A histidine on one of the target's helices, right beside the open edge of a β-strand, is the landmark of this binding site. The target is a leucine-responsive regulatory protein from Bacillota, a transcriptional regulator of the Lrp/AsnC family, and our binder is a 70-residue minibinder.

Target sequence: MDNLDLKILELLEHNGRLTHEEIGKRLNLSRPAIHQRISKLEASGIIKGYSAEIDWGAAGQGIRAFVFMNVKTTDFNDIMQRVMSIQVKGLKIEKCYRITGQWCMMLRIRASVTDQMTQLHDALLKIEGMLETFTMLILTESLQPEQAKEEV

Starting binder: MKIKLTFEGKESPFDFPIVKAAIDLLTKLKEEGRNSKDPDALRKSLEDVEAFTVRSSKDGSKNEVEIELR

The predicted pose of the binder on its target:
């Protein structure tokens, strides 16, 4: 993977709907050259997929939180799979992280009503090895803007 | 104003009426800020919130809710 591949990834990270021709114009490469590079990035798994960036608060899921967990286990992969298998109607576990420090694992979640938070709380604490949870409500978020294009 | 609840037991802190009411208020403040014509409304509506955290332990010994407003 070279610097052109990194620039392609940054462009797609900012706007995944850019056409190969549009990317080529920005990088002074032909459309077929961009297509070949992107196809290789997809085949290698560096590009895992494409998705929309959604304002879930505007879509009715205004409860957003980080949930930290302290666990005692001999198999973190198993406990992470158990956590990600929890089904609470109307609540989404967006990601699960294994982290270092005081806490062992962290979730990012979204929900619409507090009863969903109760269901997640109860489901987490029922998992064998789960010791405690610490939930922090997310107030707002900001994204770093795309840097201004420099002249050459 | 600071409200700090510590308790022992296996009840979910999210079932406490004061916790439900606080989360509902926070959600409504976010909606009002989002719908306002003032571009700073969301930041202003939330600037008084300093803490909102919930800690729970499986054995029921380390439960805590902290809500702090300016």
């Amino acid at each position: 993977m070279d610097n052109l591949d990194l620039k392609i990834l940054e462009l797609l990270e900012h706007n995944g709907r850019l056409t190969h021709e549009e990317i080529g114009k920005r990088l002074n490469l032909s459309r077929p050259a961009i297509h070949q590079r992107i196809s290789k990035l997809e085949a290698s798994g560096i590009i895992k997929g494409y998705s929309a960036e959604i304002d879930w608060g505007a879509a009715g899921q205004g409860i957003r939180a980080f949930v930290f967990m302290n666990v005692k286990t001999t198999d973190f992969n198993d406990i992470m799979q158990r956590v990600m298998s929890i089904q609470v109607k109307g609540l989404k576990i967006e990601k699960c992280y294994r982290i270092t420090g005081q806490w062992c694992m962290m979730l990012r979640i979204r929900a619409s009503v507090t009863d969903q938070m109760t269901q997640l709380h109860d489901a987490l604490l029922k998992i064998e090895g789960m010791l405690e949870t610490f939930t922090m409500l997310i107030l707002t978020e900001s994204l770093q803007p795309e840097q201004a294009k420099e002249e050459v | 104003m600071k409200i700090k609840l510590t308790f022992e037991g296996k009840e979910s802190p999210f079932d406490f009426p004061i916790v439900k009411a606080a989360i509902d208020l926070l959600t409504k403040l976010k909606e009002e800020g989002r719908n306002s014509k003032d571009p700073d409304a969301l930041r202003k509506s939330l600037e008084d919130v300093e803490a909102f955290t919930v800690r729970s332990s499986k054995d029921g010994s380390k439960n805590e809710v902290e809500i702090e407003l300016r």

Every structure and outcome here is a computed prediction, and real binding may differ.

That histidine is H121. At the start, the binder's second strand pairs with the target's L131 to L137, while its loop from S12 to D15 lies against the helix bearing H121. The binder's helices cover the target's L139 and its surroundings. Each trial mutates the best binder so far, which we call the parent.

## Trial 1: R34Q and F52E

With R34Q and F52E, the design comes out far behind in the prediction. In the parent, R34 rests on the target's G57 and A58, and F52 both packs against its L137 and hydrogen-bonds to that residue's backbone. The variant has no reliable pose. Putting a charge against leucine is a plausible cause, but the mutations are not separated.

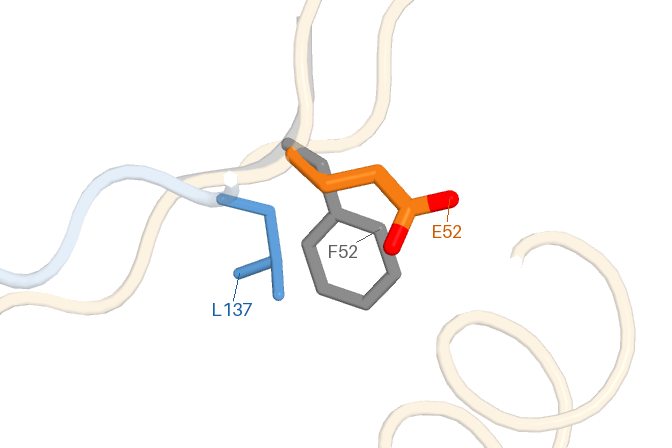
F52E beside the target's L137, with the old side chain gray, the new one orange and target residues blue. In every panel, a dashed line is a polar contact in that particular model; the text counts only contacts that most of the models share.

## Trial 2: R34F and S56D

Combine R34F with S56D, and the modelled interface deteriorates sharply. The parent's S56 hydrogen-bonds to the target's H121 and pairs with its T133 backbone. Aspartate may fit that spot poorly, or phenylalanine may be a poor substitute for the flexible arginine. With no dependable placement, we cannot tell.

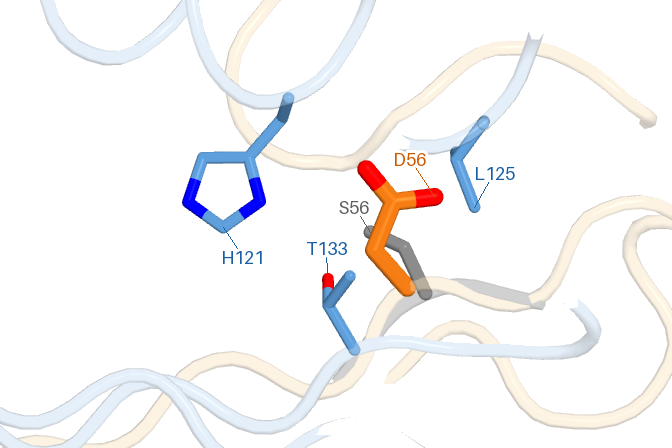
S56D with the target's H121, L125 and T133.

## Trial 3: F14Q and L26G

F14Q and L26G make the modelled interaction much weaker. The parent's F14 lies on the target's M117 and T135, and L26 on its L137 and L139. Both mutations remove hydrophobic surface, and glycine may also loosen the binder's first helix. No convincing complex emerges.

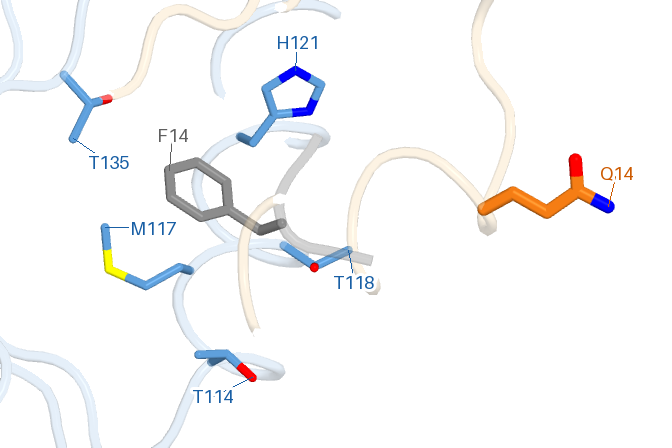
F14Q, laid onto the parent's pose, with the target's M117, T118, H121 and T135.

## Trial 4: P13N and L26I

The pair P13N and L26I comes out behind in the prediction. Asparagine gives up proline's packing on the target's H121, and isoleucine keeps the target's L137 but misses L139. The binder also loses S12's packing and S56's hydrogen bond at H121, along with K20's salt bridge to the target's D115. Perhaps rigid proline holds the loop in place.

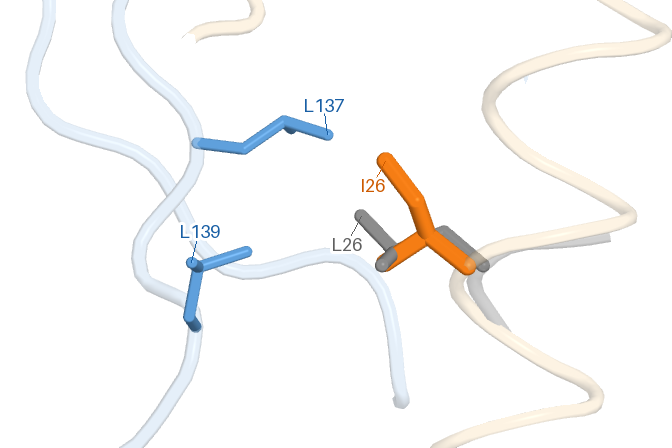
L26I with the target's L137 and L139.

## Trial 5: F52R

F52R alone makes the modelled interface deteriorate severely. Where phenylalanine covers the target's L137, arginine brings a charge, and the binder's placement becomes uncertain. As with the glutamate earlier, the likely lesson is that this position needs a hydrophobic side chain.

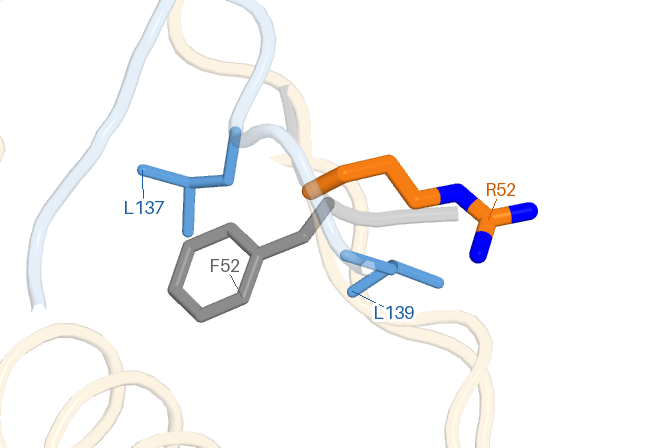
F52R with the target's L137 and L139.

## Trial 6: R34P and S57Y

With R34P and S57Y, the modelled interaction gets weaker. The parent's S57 only grazes the target's L125, L131 and E132, and the variant yields no trustworthy pose. Proline could disturb the binder's helix near the target's G57 and A58, or tyrosine could crowd the paired strands.

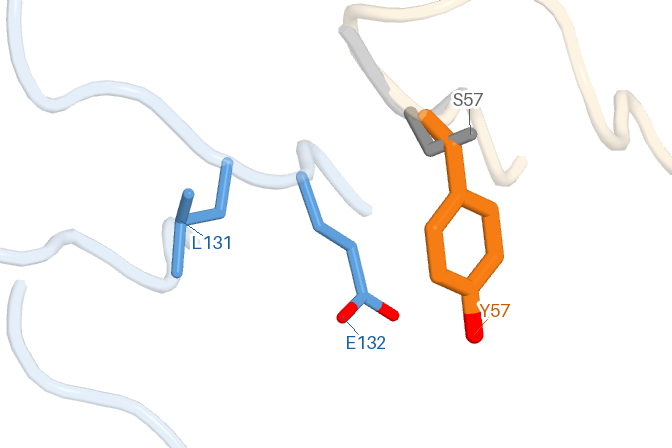
S57Y with the target's L131 and E132.

## Trial 7: D15E

D15E comes out about level in the prediction, so the parent stays. The longer glutamate still touches the target's T118 and no longer sits close to its negative D115, but it drops the hydrogen bond to T118. Relief and loss may cancel.

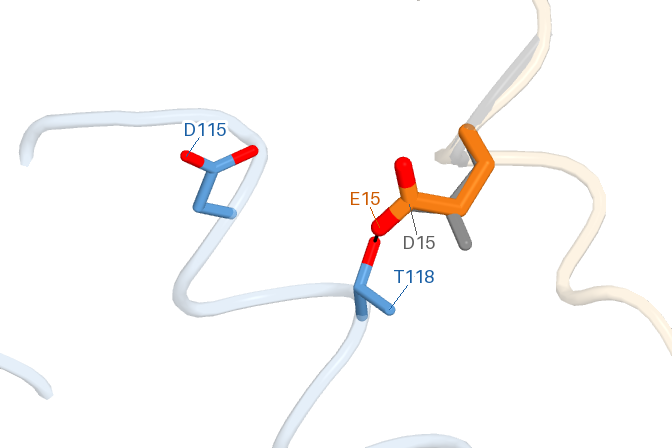
D15E with the target's D115 and T118.

## Trial 8: F14Y

After F14Y, the modelled interface is essentially unchanged, and the mutation is not kept. Tyrosine holds on to the target's M117 but leaves T135. The binder's S12 gains a hydrogen bond to the target's T118, while S56 stops packing on H121. An extra hydroxyl on the ring seems tolerable.

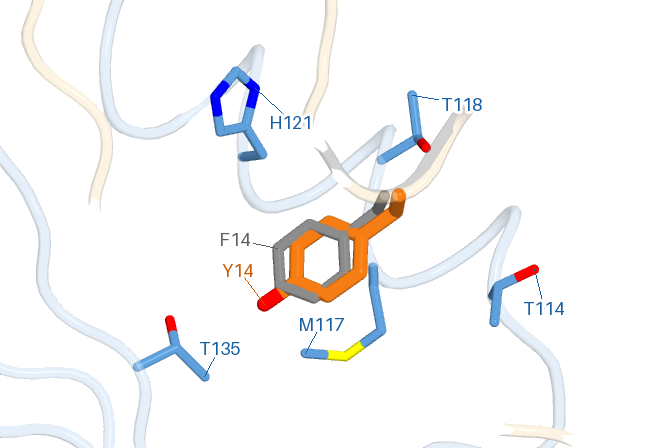
F14Y with the target's M117, T118, H121 and T135.

## Trial 9: L5M and E50L

With L5M and E50L, the modelled interface improves, and this becomes the parent. Neither strand position touches the target consistently, before or after. The binder's S57 now packs on the target's E132, while S12's packing and K20's salt bridge disappear. These contacts do not explain the gain, which may arise within the binder's own sheet.

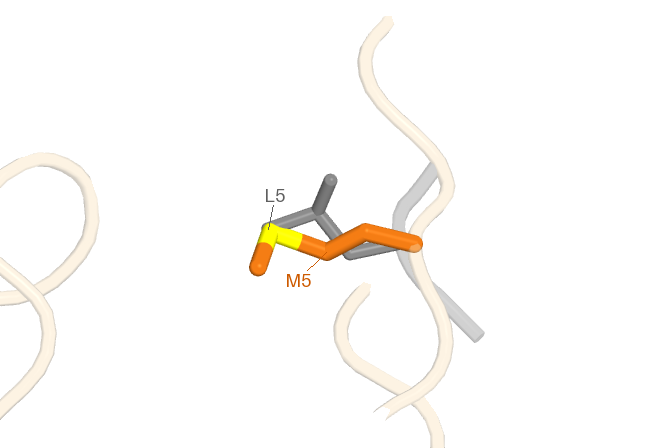
L5M, with no target residue near enough to draw.

## Trial 10: D15E and K62W

D15E together with K62W falls far behind in the prediction. E15 keeps the hydrogen bond to the target's T118 but lies near its like-charged D115. The binder's K62 forms a salt bridge with the target's E132, which tryptophan merely brushes. Since D15E was neutral on the earlier parent, the lost salt bridge is the stronger suspect.

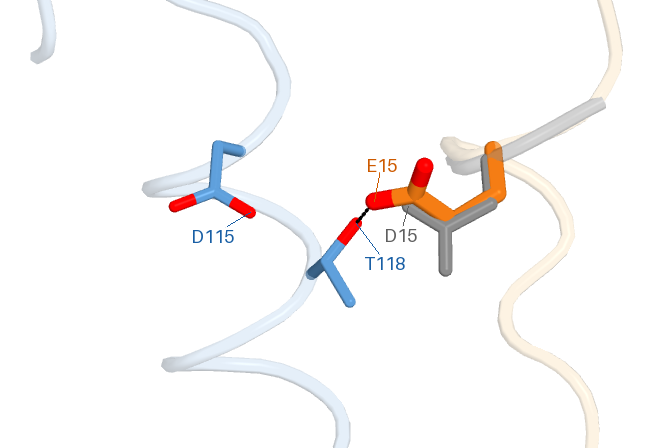
D15E with the target's D115 and T118.

## Trial 11: F52Y and S56G

The modelled interaction gets far weaker with F52Y and S56G. Tyrosine adds a polar group to the ring that covers the target's L137. Glycine removes the hydroxyl that bonds to its H121 and makes the binder's strand more flexible. Either could explain why no clear pose remains.

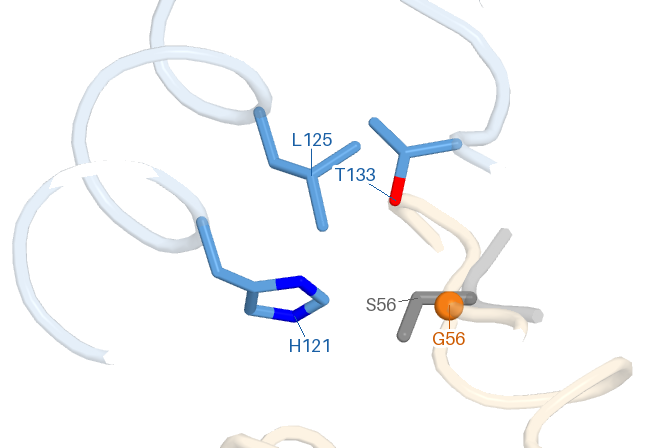
S56G with the target's H121, L125 and T133.

## Trial 12: L26I

On its own, L26I comes out ahead in the prediction and is carried forward. Isoleucine again keeps the target's L137 and releases L139. The binder's T27 now meets the target's G62, and S12 hydrogen-bonds to its D122, so the branched side chain may subtly reseat the binder. This points to P13N as the problem in trial 4, although the parent has changed since.

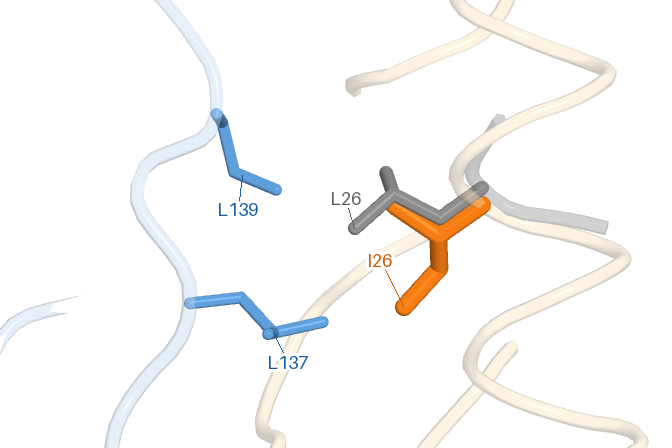
L26I with the target's L137 and L139.

## Trial 13: R55F

Introduce R55F, and the modelled interface deteriorates badly. Arginine lies against the target's W103 and F134 while forming a salt bridge with its E132. Phenylalanine might suit the aromatic neighbours but cannot pair with the acid, which may be why the binder finds no reliable position.

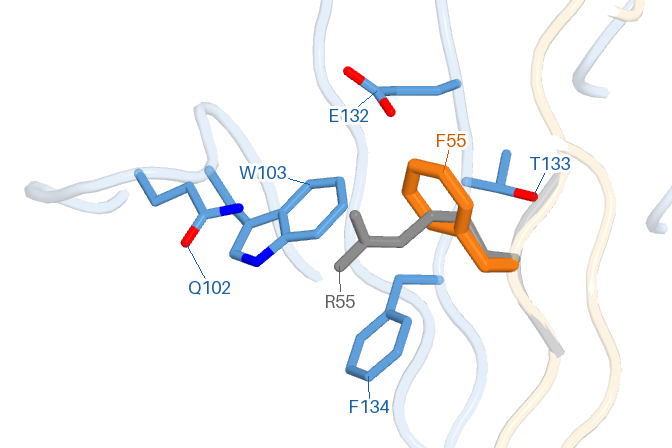
R55F with the target's W103, E132 and F134.

## Trial 14: T53V

T53V makes the modelled interaction weaker. Valine has nearly the same shape as threonine and still packs on the target's F134. Yet the binder's R55 leaves the target's W103, and S12 loses its bond to D122. The threonine hydroxyl may help indirectly.

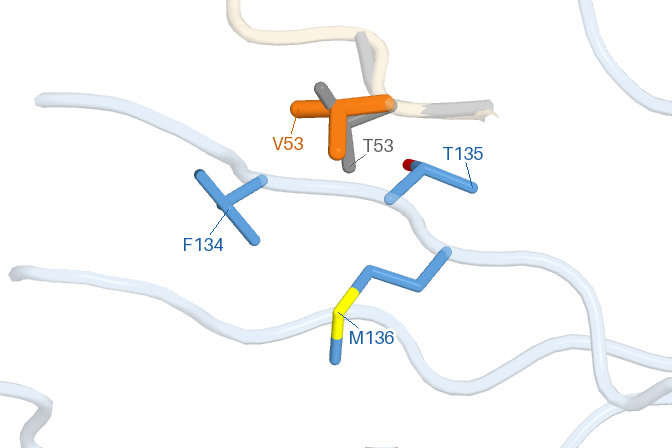
T53V with the target's F134, T135 and M136.

## Trial 15: F14L and R34K

F14L with R34K lands far behind in the prediction. In this parent, F14 spans the target's M117, T118, H121 and T135, whereas leucine reaches only H121. Lysine preserves R34's salt bridge to the target's D55 but not its packing on G57 and A58. Both mutations keep the general chemistry while covering less surface, so either may be responsible.

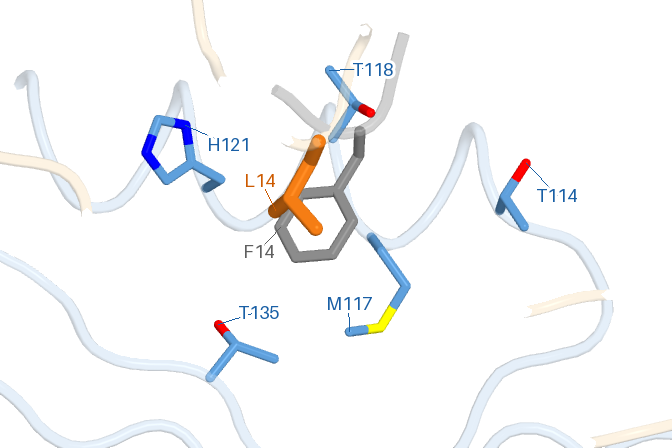
F14L with the target's M117, T118, H121 and T135.

## Trial 16: K20L

Under K20L, the modelled interaction weakens greatly. Leucine packs on the target's T114 just as lysine does, but the binder's loop shifts. P13 leaves the target's H121, S12 loses its bond to D122, and D15 moves from near D115 to near the equally negative D122. Even without a salt bridge, lysine's charge may steady this acidic neighbourhood.

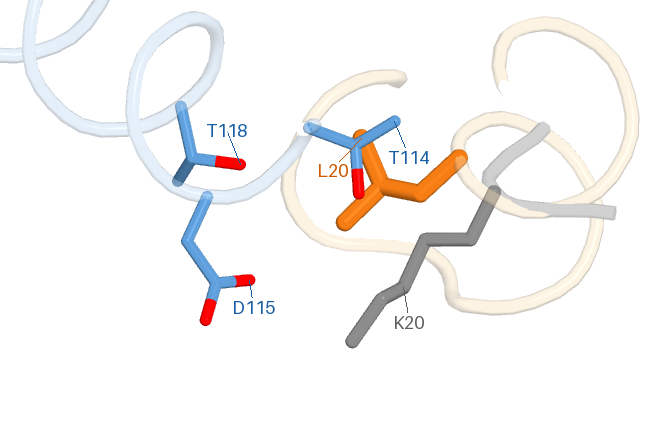
K20L with the target's T114, D115 and T118.

## Trial 17: R34H and V54M

R34H and V54M bring a steep deterioration of the modelled interface. Histidine keeps only the target's A58, losing G57 and the salt bridge to D55. Methionine retains valine's backbone bond to the target's T135 and adds packing there, but the binder's I26 leaves L137. Lost charge or added bulk could be the cause.

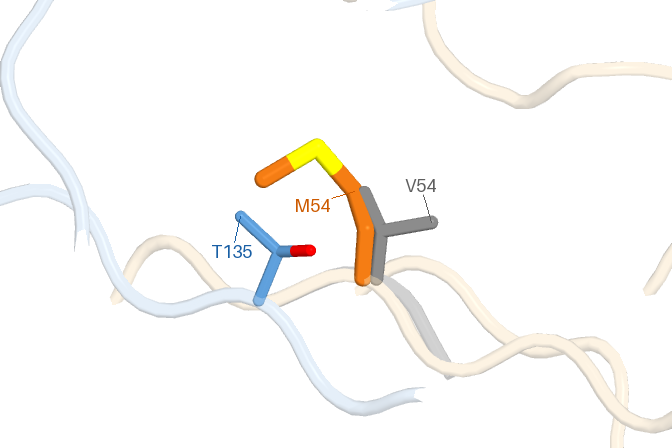
V54M with the target's T135.

## Trial 18: L46A

L46A leaves the modelled interaction about as strong as before, and the parent is retained. Alanine still touches the target's L139, suggesting that this position in the binder's second helix does not need leucine's full length.

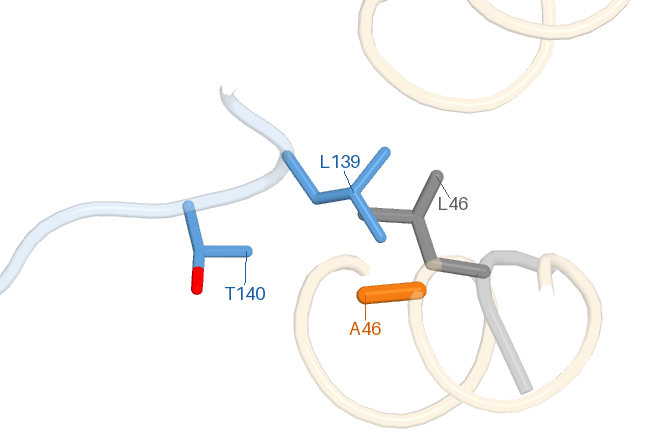
L46A with the target's L139 and T140.

## The final design

The overall best is the design from trial 12, carrying L5M, L26I and E50L. It comes out far ahead of the start in the prediction, with a confidently modelled interface.

Final binder: MKIKMTFEGKESPFDFPIVKAAIDLITKLKEEGRNSKDPDALRKSLEDVLAFTVRSSKDGSKNEVEIELR

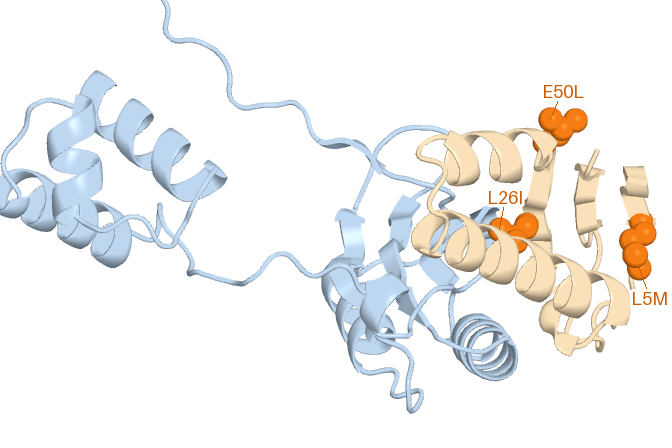
The final complex, with the target pale blue, the binder pale orange and side chains that differ from the start as orange spheres.

So what does this target want? The predictions favor a binder strand that pairs with the target's exposed edge through the backbones of V54, S56 and K58. Along that strand, they favor hydrophobic F52 over the target's L137, threonine at 53, and arginine at 55, where it meets W103, F134 and E132. Isoleucine at binder position 26 adds cover for L137.

Near the target's H121, the favored designs keep an aromatic ring at binder position 14, with P13 and the small, polar S56. They also keep positive side chains near the target's acids: K20 toward D115, R34 at D55 and K62 at E132. Support for P13, R34, S56 and K62 is less direct, because each is mutated only in combination.

The predictions tolerate tyrosine at 14, glutamate at 15 and alanine at 46. They argue against putting a charge at 52, replacing the threonine at 53 with valine, or trading the positive side chains at 20 and 55 for hydrophobic ones.